A tyrosine in a loop between helices was the landmark of this site, which also held an arginine and a glutamate on nearby helices. The target was a HEAT repeat domain-containing protein from Lachnoclostridium, possibly one domain of it, and the binder was an antibody Fv.

Target: MKVQRKEGLSMFGIGGSTEEKMQHLVRKKQWEKLRGKYLYSDANTRICLAKACGDSKSDESVNLLLAILEGNEEEVQIAALSALGKVGTDHVTSTLHLLLEKVPSENSKLRDAVLNSLNQIRNR

Starting Fv: VH: QVQLQQSGAELMKPGASVKISCKATGYILGFGPIEWVKQRPGHGLEWIGEIYIFSGTTHYNEKFKGKATFTADKSSNTAYMQLSSLTSEDSAVYYCARAELTEGGGIFYWGQGTSVTVSS VL: DIKMTQSPSSMYASLGERVTITCKASQDIDNILNWFQQKPGKSPKTLIYRADKLKDGVPSRFSGSGSGQDYSLTISSLEYEDMGIYYCLQYSDLPLTFGSGTKLEIK

Here is the predicted structure of the unmutated complex.
């Protein structure tokens, strides 16, 4: 009985607690706290931040997603691109085209993420 | 690689306003916020606030609201800080700074500084 | 606001000596801390990021350590060119906040 609560906390407490806090902050539009606490955290936390920003259409979510995208960690970039597909506007498309020009042609995973994001923005 | 180039030193009279520029180069996209920092002898370093050049979104340290105003020019990738109603307390070196995201976190790069002197 | 308490405020050390400078944050900052050096009349130069990661081009005699609220910068063997003022910066929360600085002089 007690073991189930301990196992739940140990398995999901760190990541789940941070993800839930981010989702709460996004819903409450606490953008300064999100920027302050998470923008310069580790890569896994930035992936969670990108996903949470994808739940809210706003200039602040796009700001954070673009800042995250500027980093050089591919999985973080892919998470930011996925979120930008959901919440980005026409203002983002020229930026994503510039990014596409700079992604090496052999990096098909990142190129596909950029193209998919652009397609999602177009079809909204 | 990343570079922040600031405008030159300013000699100002009390009550005037001054506008300092910070041009970012060497960034692929340039979307992270530009930070503004004040340094006075004996007062250490104080964060004034930040601006996202792309959108113009700002966050200010409460201590500097009403003193500092940030603007940006997206086409030239340049951030600006205006200081209003200058007093001797505003005499300082002002830096712009920006973190580059790398594995594990951000690394701050600093502009060369802009000295503002307010003569009484 | 997160207060950064840096110590010592100044120190004298001999060439080749091991030097340690500390910063204590008023709350957990999850290692989201830079150490930087500033020489007279120069802009700040980042040495350490994310508390313990050496910036490319910085001599390996510099190292950072710590977690939670307590952080240290160590110079394993002091060299003449290491004279200057050292600062910590937390960038976990807005407003960004700095340690008060440590002036390092060689005797």

Every structure and verdict on binding here came from computation, not experiment. H: and L: mark the antibody's heavy and light chains, each numbered sequentially; unprefixed residues are the target's. The baseline was the best design so far, initially the starting Fv.

## Design 1

H:glutamate 50 to tryptophan replaced a salt bridge partner of Arg35, and H:leucine 101 to tryptophan replaced a residue lying against Tyr40, Arg46, Ile68 and Gly71. The design came out far behind in the prediction. The antibody shifted, with H:Trp50 meeting Leu39 and H:Trp101 meeting Tyr40 and Asn72. Lost charge pairing and added bulk may both have mattered.

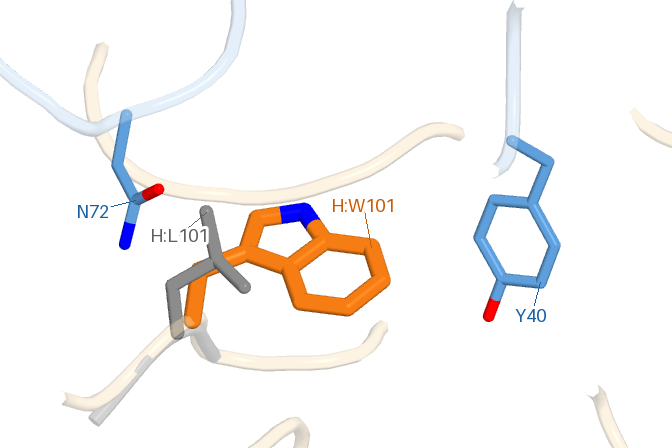
H:leucine 101 to tryptophan near Tyr40 and Asn72, with the old binder overlaid on the new pose (old side chain gray, new orange, target blue). These views use one predicted model apiece and draw its polar contacts as dashes; the text follows the consensus of the predictions, so the two can differ.

## Design 2

H:leucine 101 to isoleucine reshaped the same CDR-H3 side chain. Predicted binding was essentially unchanged. Isoleucine kept only Tyr40 and Arg46, suggesting that these supplied the useful packing.

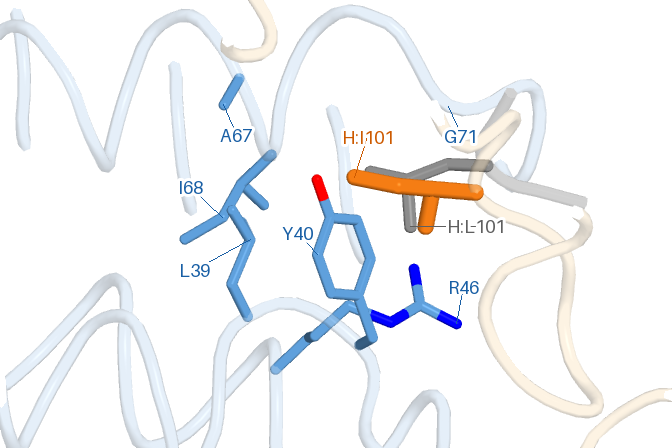
H:leucine 101 to isoleucine, with Tyr40, Arg46, Ile68 and Gly71.

## Design 3

H:glutamate 50 to leucine removed the charge facing Arg35. A predicted loss followed. Leucine still rested against the arginine but could form no salt bridge, the likely cost.

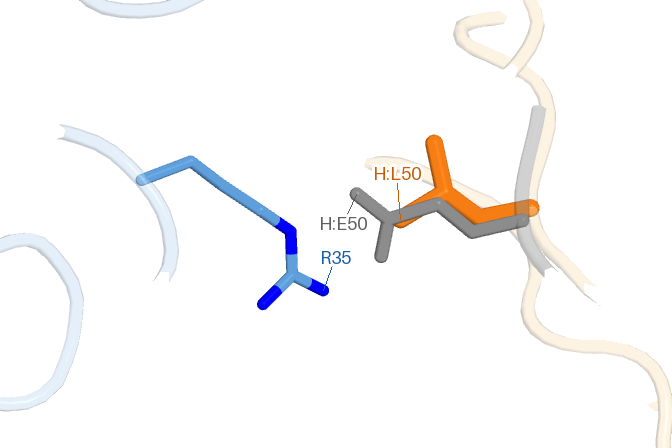
H:glutamate 50 to leucine beside Arg35.

## Design 4

H:glutamate 100 to methionine changed a residue without steady target contact, and L:serine 92 to glycine changed one with a backbone hydrogen bond to Lys37. The pair came out ahead in the prediction and became the baseline. Both new residues merely grazed the target, while H:Glu35 gained a hydrogen bond to Tyr40. Neither substitution could be credited alone.

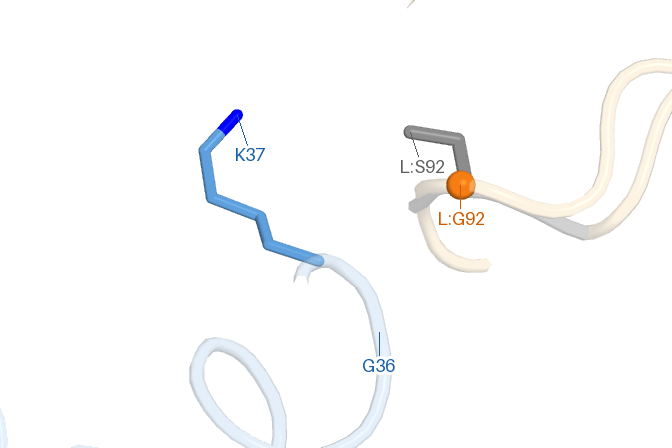
L:serine 92 to glycine near Gly36 and Lys37.

## Design 5

H:glycine 30 to glutamate altered a backbone partner of Glu70, H:leucine 101 to histidine altered the packing against Tyr40, and L:glycine 92 to serine restored the original residue beside Lys37. Predicted binding was sharply reduced. H:His101 bonded to Leu39's backbone and L:Ser92 to Lys37's, but H:Glu30 and H:Phe31 lacked the former bonds to Glu70. Placing an acid beside that acid was one plausible cause.

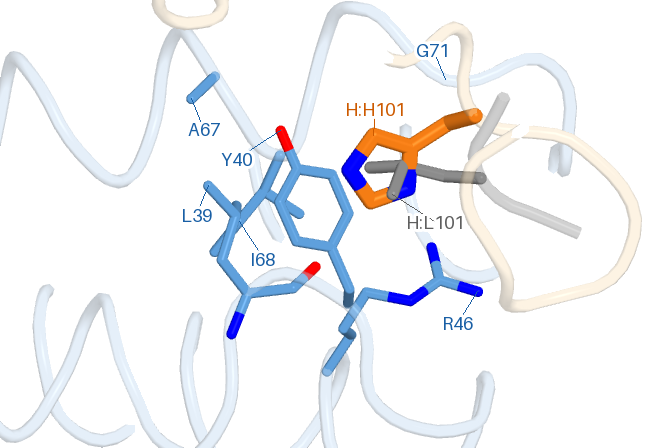
H:leucine 101 to histidine, with Leu39, Tyr40, Arg46 and Gly71.

## Design 6

H:tyrosine 27 to arginine involved no steady contact, while H:glycine 32 to alanine enlarged another backbone partner of Glu70. The pair was predicted to be tolerated, without gain. Alanine kept the bond and arginine found no partner, though H:Arg98 lost its salt bridge to Glu70.

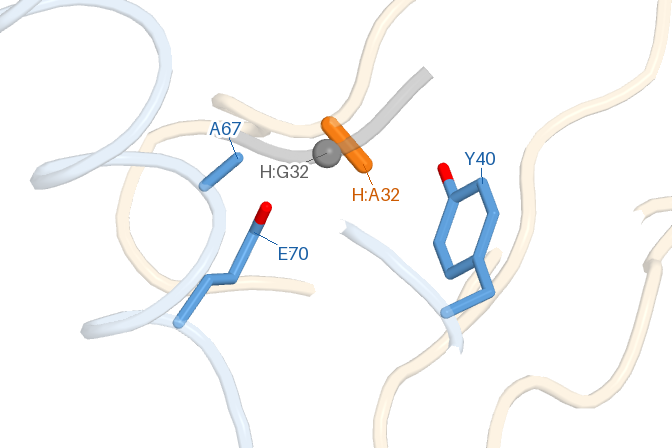
H:glycine 32 to alanine near Tyr40, Ala67 and Glu70.

## Design 7

H:glycine 32 to methionine, at that same backbone contact, accompanied L:glycine 92 to tyrosine, where glycine skimmed Gly36 and Lys37. The prediction stayed level. Methionine reached Leu39, Tyr40 and Ala67, and tyrosine leaned on Gly36 and Lys37. Loss of the H:Glu35 salt bridge to Arg35 may have offset this packing.

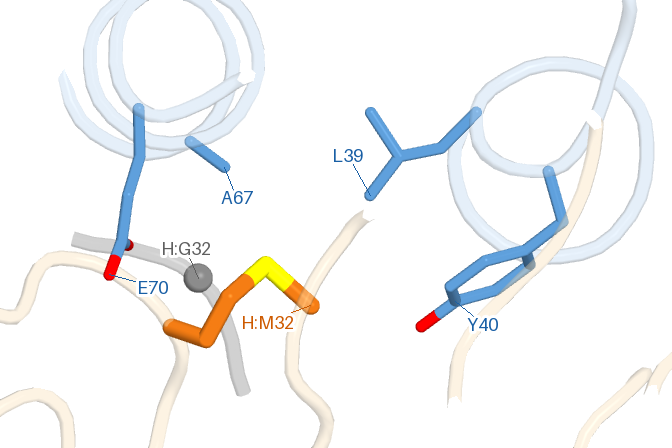
H:glycine 32 to methionine, with Leu39, Tyr40, Ala67 and Glu70.

## Design 8

H:glutamate 103 to arginine reversed a charge close to Glu73, in a residue whose backbone bonded to Ala43 and Glu73. It was predicted to be severely damaging. Arginine kept both bonds and added a salt bridge to Glu75, so the contacts did not explain the loss.

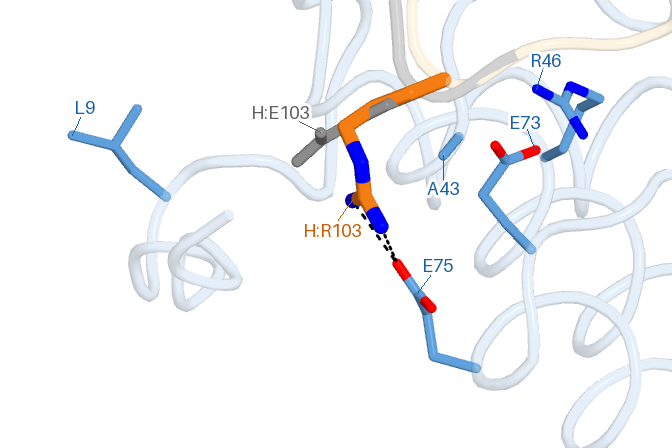
H:glutamate 103 to arginine, with Ala43, Glu73 and Glu75.

## Design 9

L:isoleucine 32 to glutamate charged a side chain resting on Ser41. The result was a large predicted loss. Glutamate only brushed Tyr40 and Ser41, and H:Gly32 and H:Arg98 lost their bonds to Glu70. Trading packing for an unpaired charge probably unsettled the wider interface.

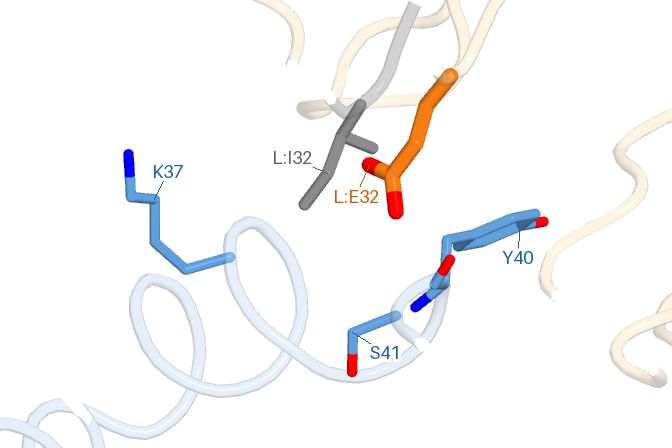
L:isoleucine 32 to glutamate near Lys37, Tyr40 and Ser41.

## Design 10

H:glycine 104 to asparagine added a side chain where contact with Asp42 was faint. Predicted binding hardly moved. Asparagine made equally little contact, suggesting a peripheral position.

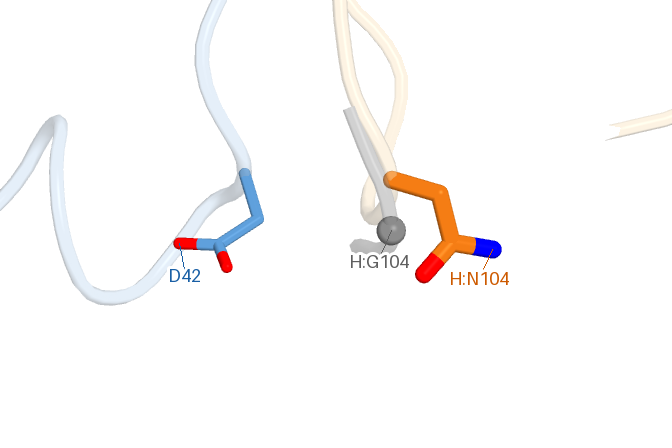
H:glycine 104 to asparagine beside Asp42.

## Design 11

H:glycine 32 to isoleucine returned to the CDR-H1 backbone contact with Glu70. This was predicted to be advantageous and was carried forward. The hydrogen bond disappeared, but isoleucine nestled against Tyr40, Ala67 and Glu70. Its branched shape may have filled the space better than alanine or methionine, although neither was tested alone.

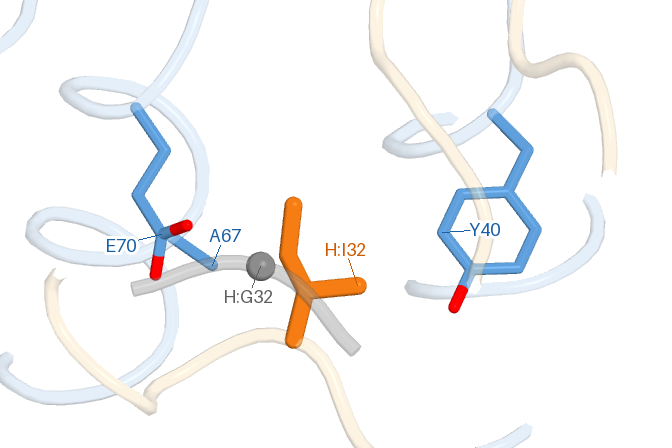
H:glycine 32 to isoleucine, with Tyr40, Ala67 and Glu70.

## Design 12

H:glutamate 103 to arginine was repeated on the new baseline, where glutamate bonded to Ala43 and Glu73 through its backbone and lay against Glu73. This time predicted binding was about unchanged. Arginine made the same contacts as in design 8, so its effect apparently depended on context, and the Glu75 salt bridge brought no net gain either time.

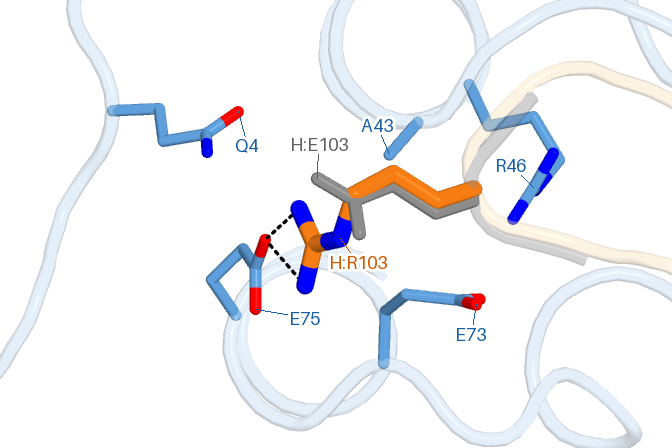
H:glutamate 103 to arginine near Ala43, Arg46, Glu73 and Glu75.

## Design 13

H:tyrosine 52 to serine removed a hydrogen bond to Arg35, H:threonine 57 to asparagine changed a residue without steady contact, and L:tyrosine 91 to isoleucine changed one lying on Tyr40. Predicted binding improved, and all three entered the baseline. L:Ile91 still met Tyr40, while the other two had no lasting contact. H:Ile32 bonded to Glu70, H:Pro33 met Leu39 and H:Glu35 bonded to Tyr40, suggesting that the combination let the antibody settle better.

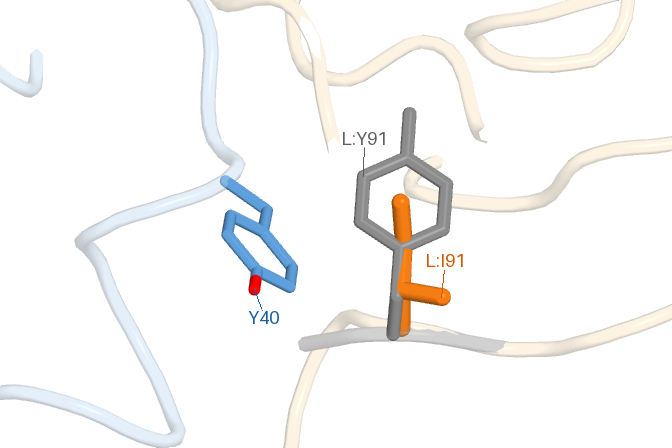
L:tyrosine 91 to isoleucine beside Tyr40, with the old binder overlaid on the new pose.

## Design 14

H:isoleucine 28 to asparagine and H:glycine 105 to aspartate changed residues that grazed Glu70 and the Tyr40 loop respectively, while L:isoleucine 91 to tyrosine restored the ring against Tyr40. The design fell well behind in the prediction. H:Asp105 bonded to Asp42's backbone, but H:Glu35 lost its bonds to Arg35 and Tyr40. That loss, or the neighbouring acids, may have contributed.

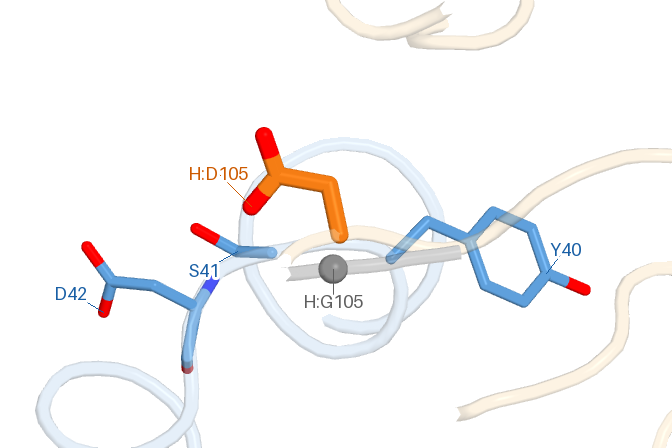
H:glycine 105 to aspartate, with Tyr40, Ser41 and Asp42.

## Design 15

H:tyrosine 27 to asparagine changed a faint contact with Lys102, H:proline 33 to glutamate a contact with Leu39, and H:glutamate 103 to asparagine the link to Ala43 and Glu73. Together they caused a heavy predicted loss. H:Glu33 paired with Arg35, but the pose moved, H:Asn103 disengaged and H:Ile32 left Glu70. Removing proline may have loosened CDR-H1, though no substitution was isolated.

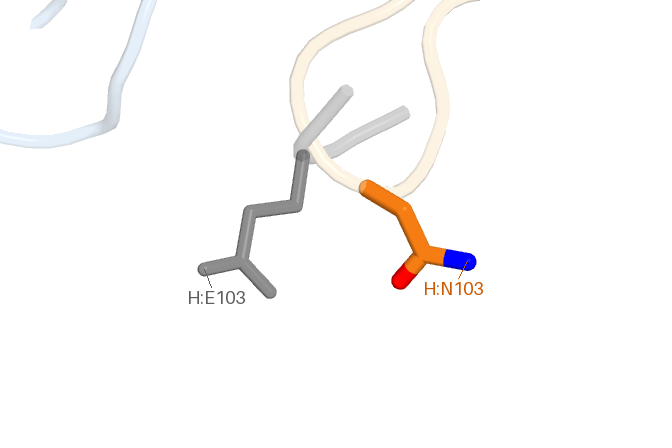
H:glutamate 103 to asparagine, with the old binder overlaid on the new pose and no target residue near enough to draw.

## Design 16

H:leucine 101 to glutamine made the side chain against Tyr40, Arg46 and Gly71 polar. Predicted binding was reduced. Glutamine retained those neighbours and bonded to Leu39's backbone, which probably did not repay the cost of burying an amide.

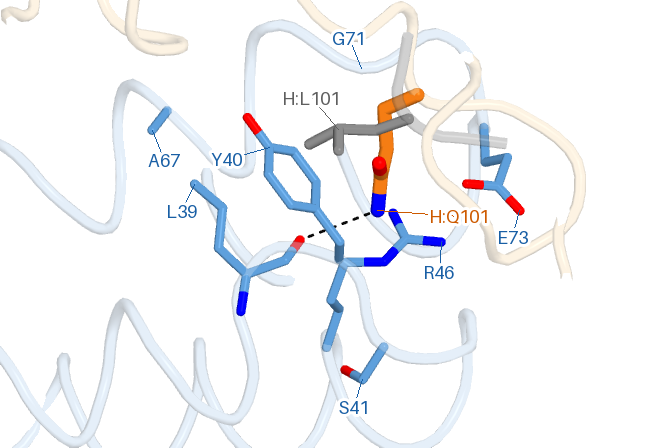
H:leucine 101 to glutamine, with Leu39, Tyr40, Arg46 and Gly71.

## Design 17

H:glutamate 103 to histidine again varied the residue linking Ala43 and Glu73. It was predicted to be tolerated, with no advantage. Histidine preserved both backbone bonds and leaned on Ala43, so the acid seemed dispensable on this baseline.

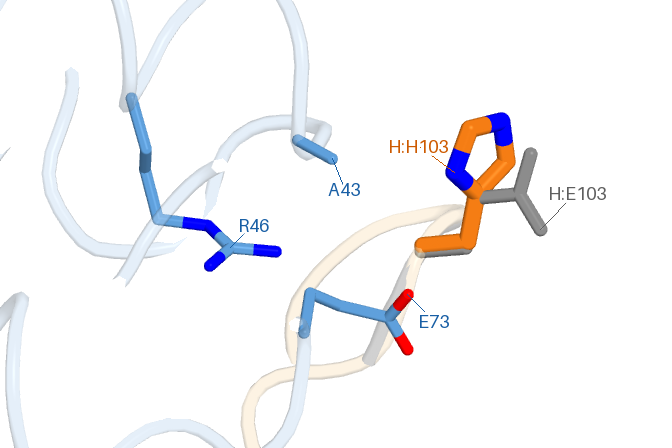
H:glutamate 103 to histidine, with Ala43, Arg46 and Glu73.

## What the predictions favored

Design 13 was the best overall, with a confidently modelled interface and predicted binding far above the start. It carried H:Ile32, H:Ser52, H:Asn57, H:Met100, L:Ile91 and L:Gly92.

Final Fv: VH: QVQLQQSGAELMKPGASVKISCKATGYILGFIPIEWVKQRPGHGLEWIGEISIFSGNTHYNEKFKGKATFTADKSSNTAYMQLSSLTSEDSAVYYCARAMLTEGGGIFYWGQGTSVTVSS VL: DIKMTQSPSSMYASLGERVTITCKASQDIDNILNWFQQKPGKSPKTLIYRADKLKDGVPSRFSGSGSGQDYSLTISSLEYEDMGIYYCLQIGDLPLTFGSGTKLEIK

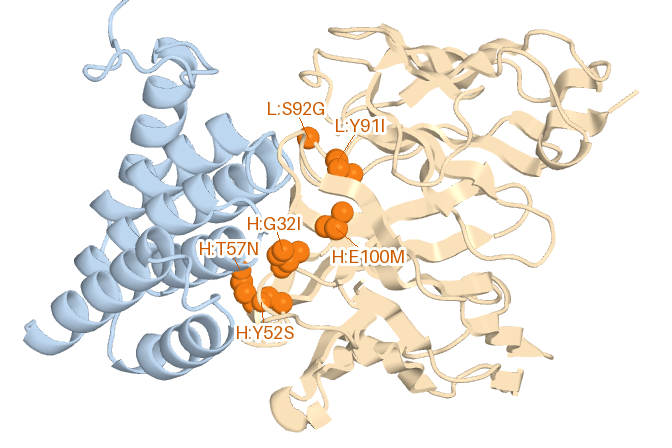
The final complex, with the target pale blue, the binder pale orange and side chains differing from the start as orange spheres.

The predictions favored surrounding Tyr40 with nonpolar side chains: leucine or isoleucine at H:101, with isoleucine at L:32 and L:91. Arg35 called for acids, supplied by H:Glu50 and H:Glu35. Glu70 was held by H:Arg98 and the backbone from H:29 to H:32, with H:Ile32 adding packing on Ala67, the only gain traced to a single substitution. At H:103, the best design kept backbone bonds to Ala43 and Glu73.

The predictions argued against removing the acid at H:50, making H:101 polar or putting an acid at L:32. Tryptophan at H:50 or H:101 and acids at H:30, H:33 or H:105 were also suspect, though tested only in combinations. An extra hydrogen bond or salt bridge was not in itself enough to improve predicted binding.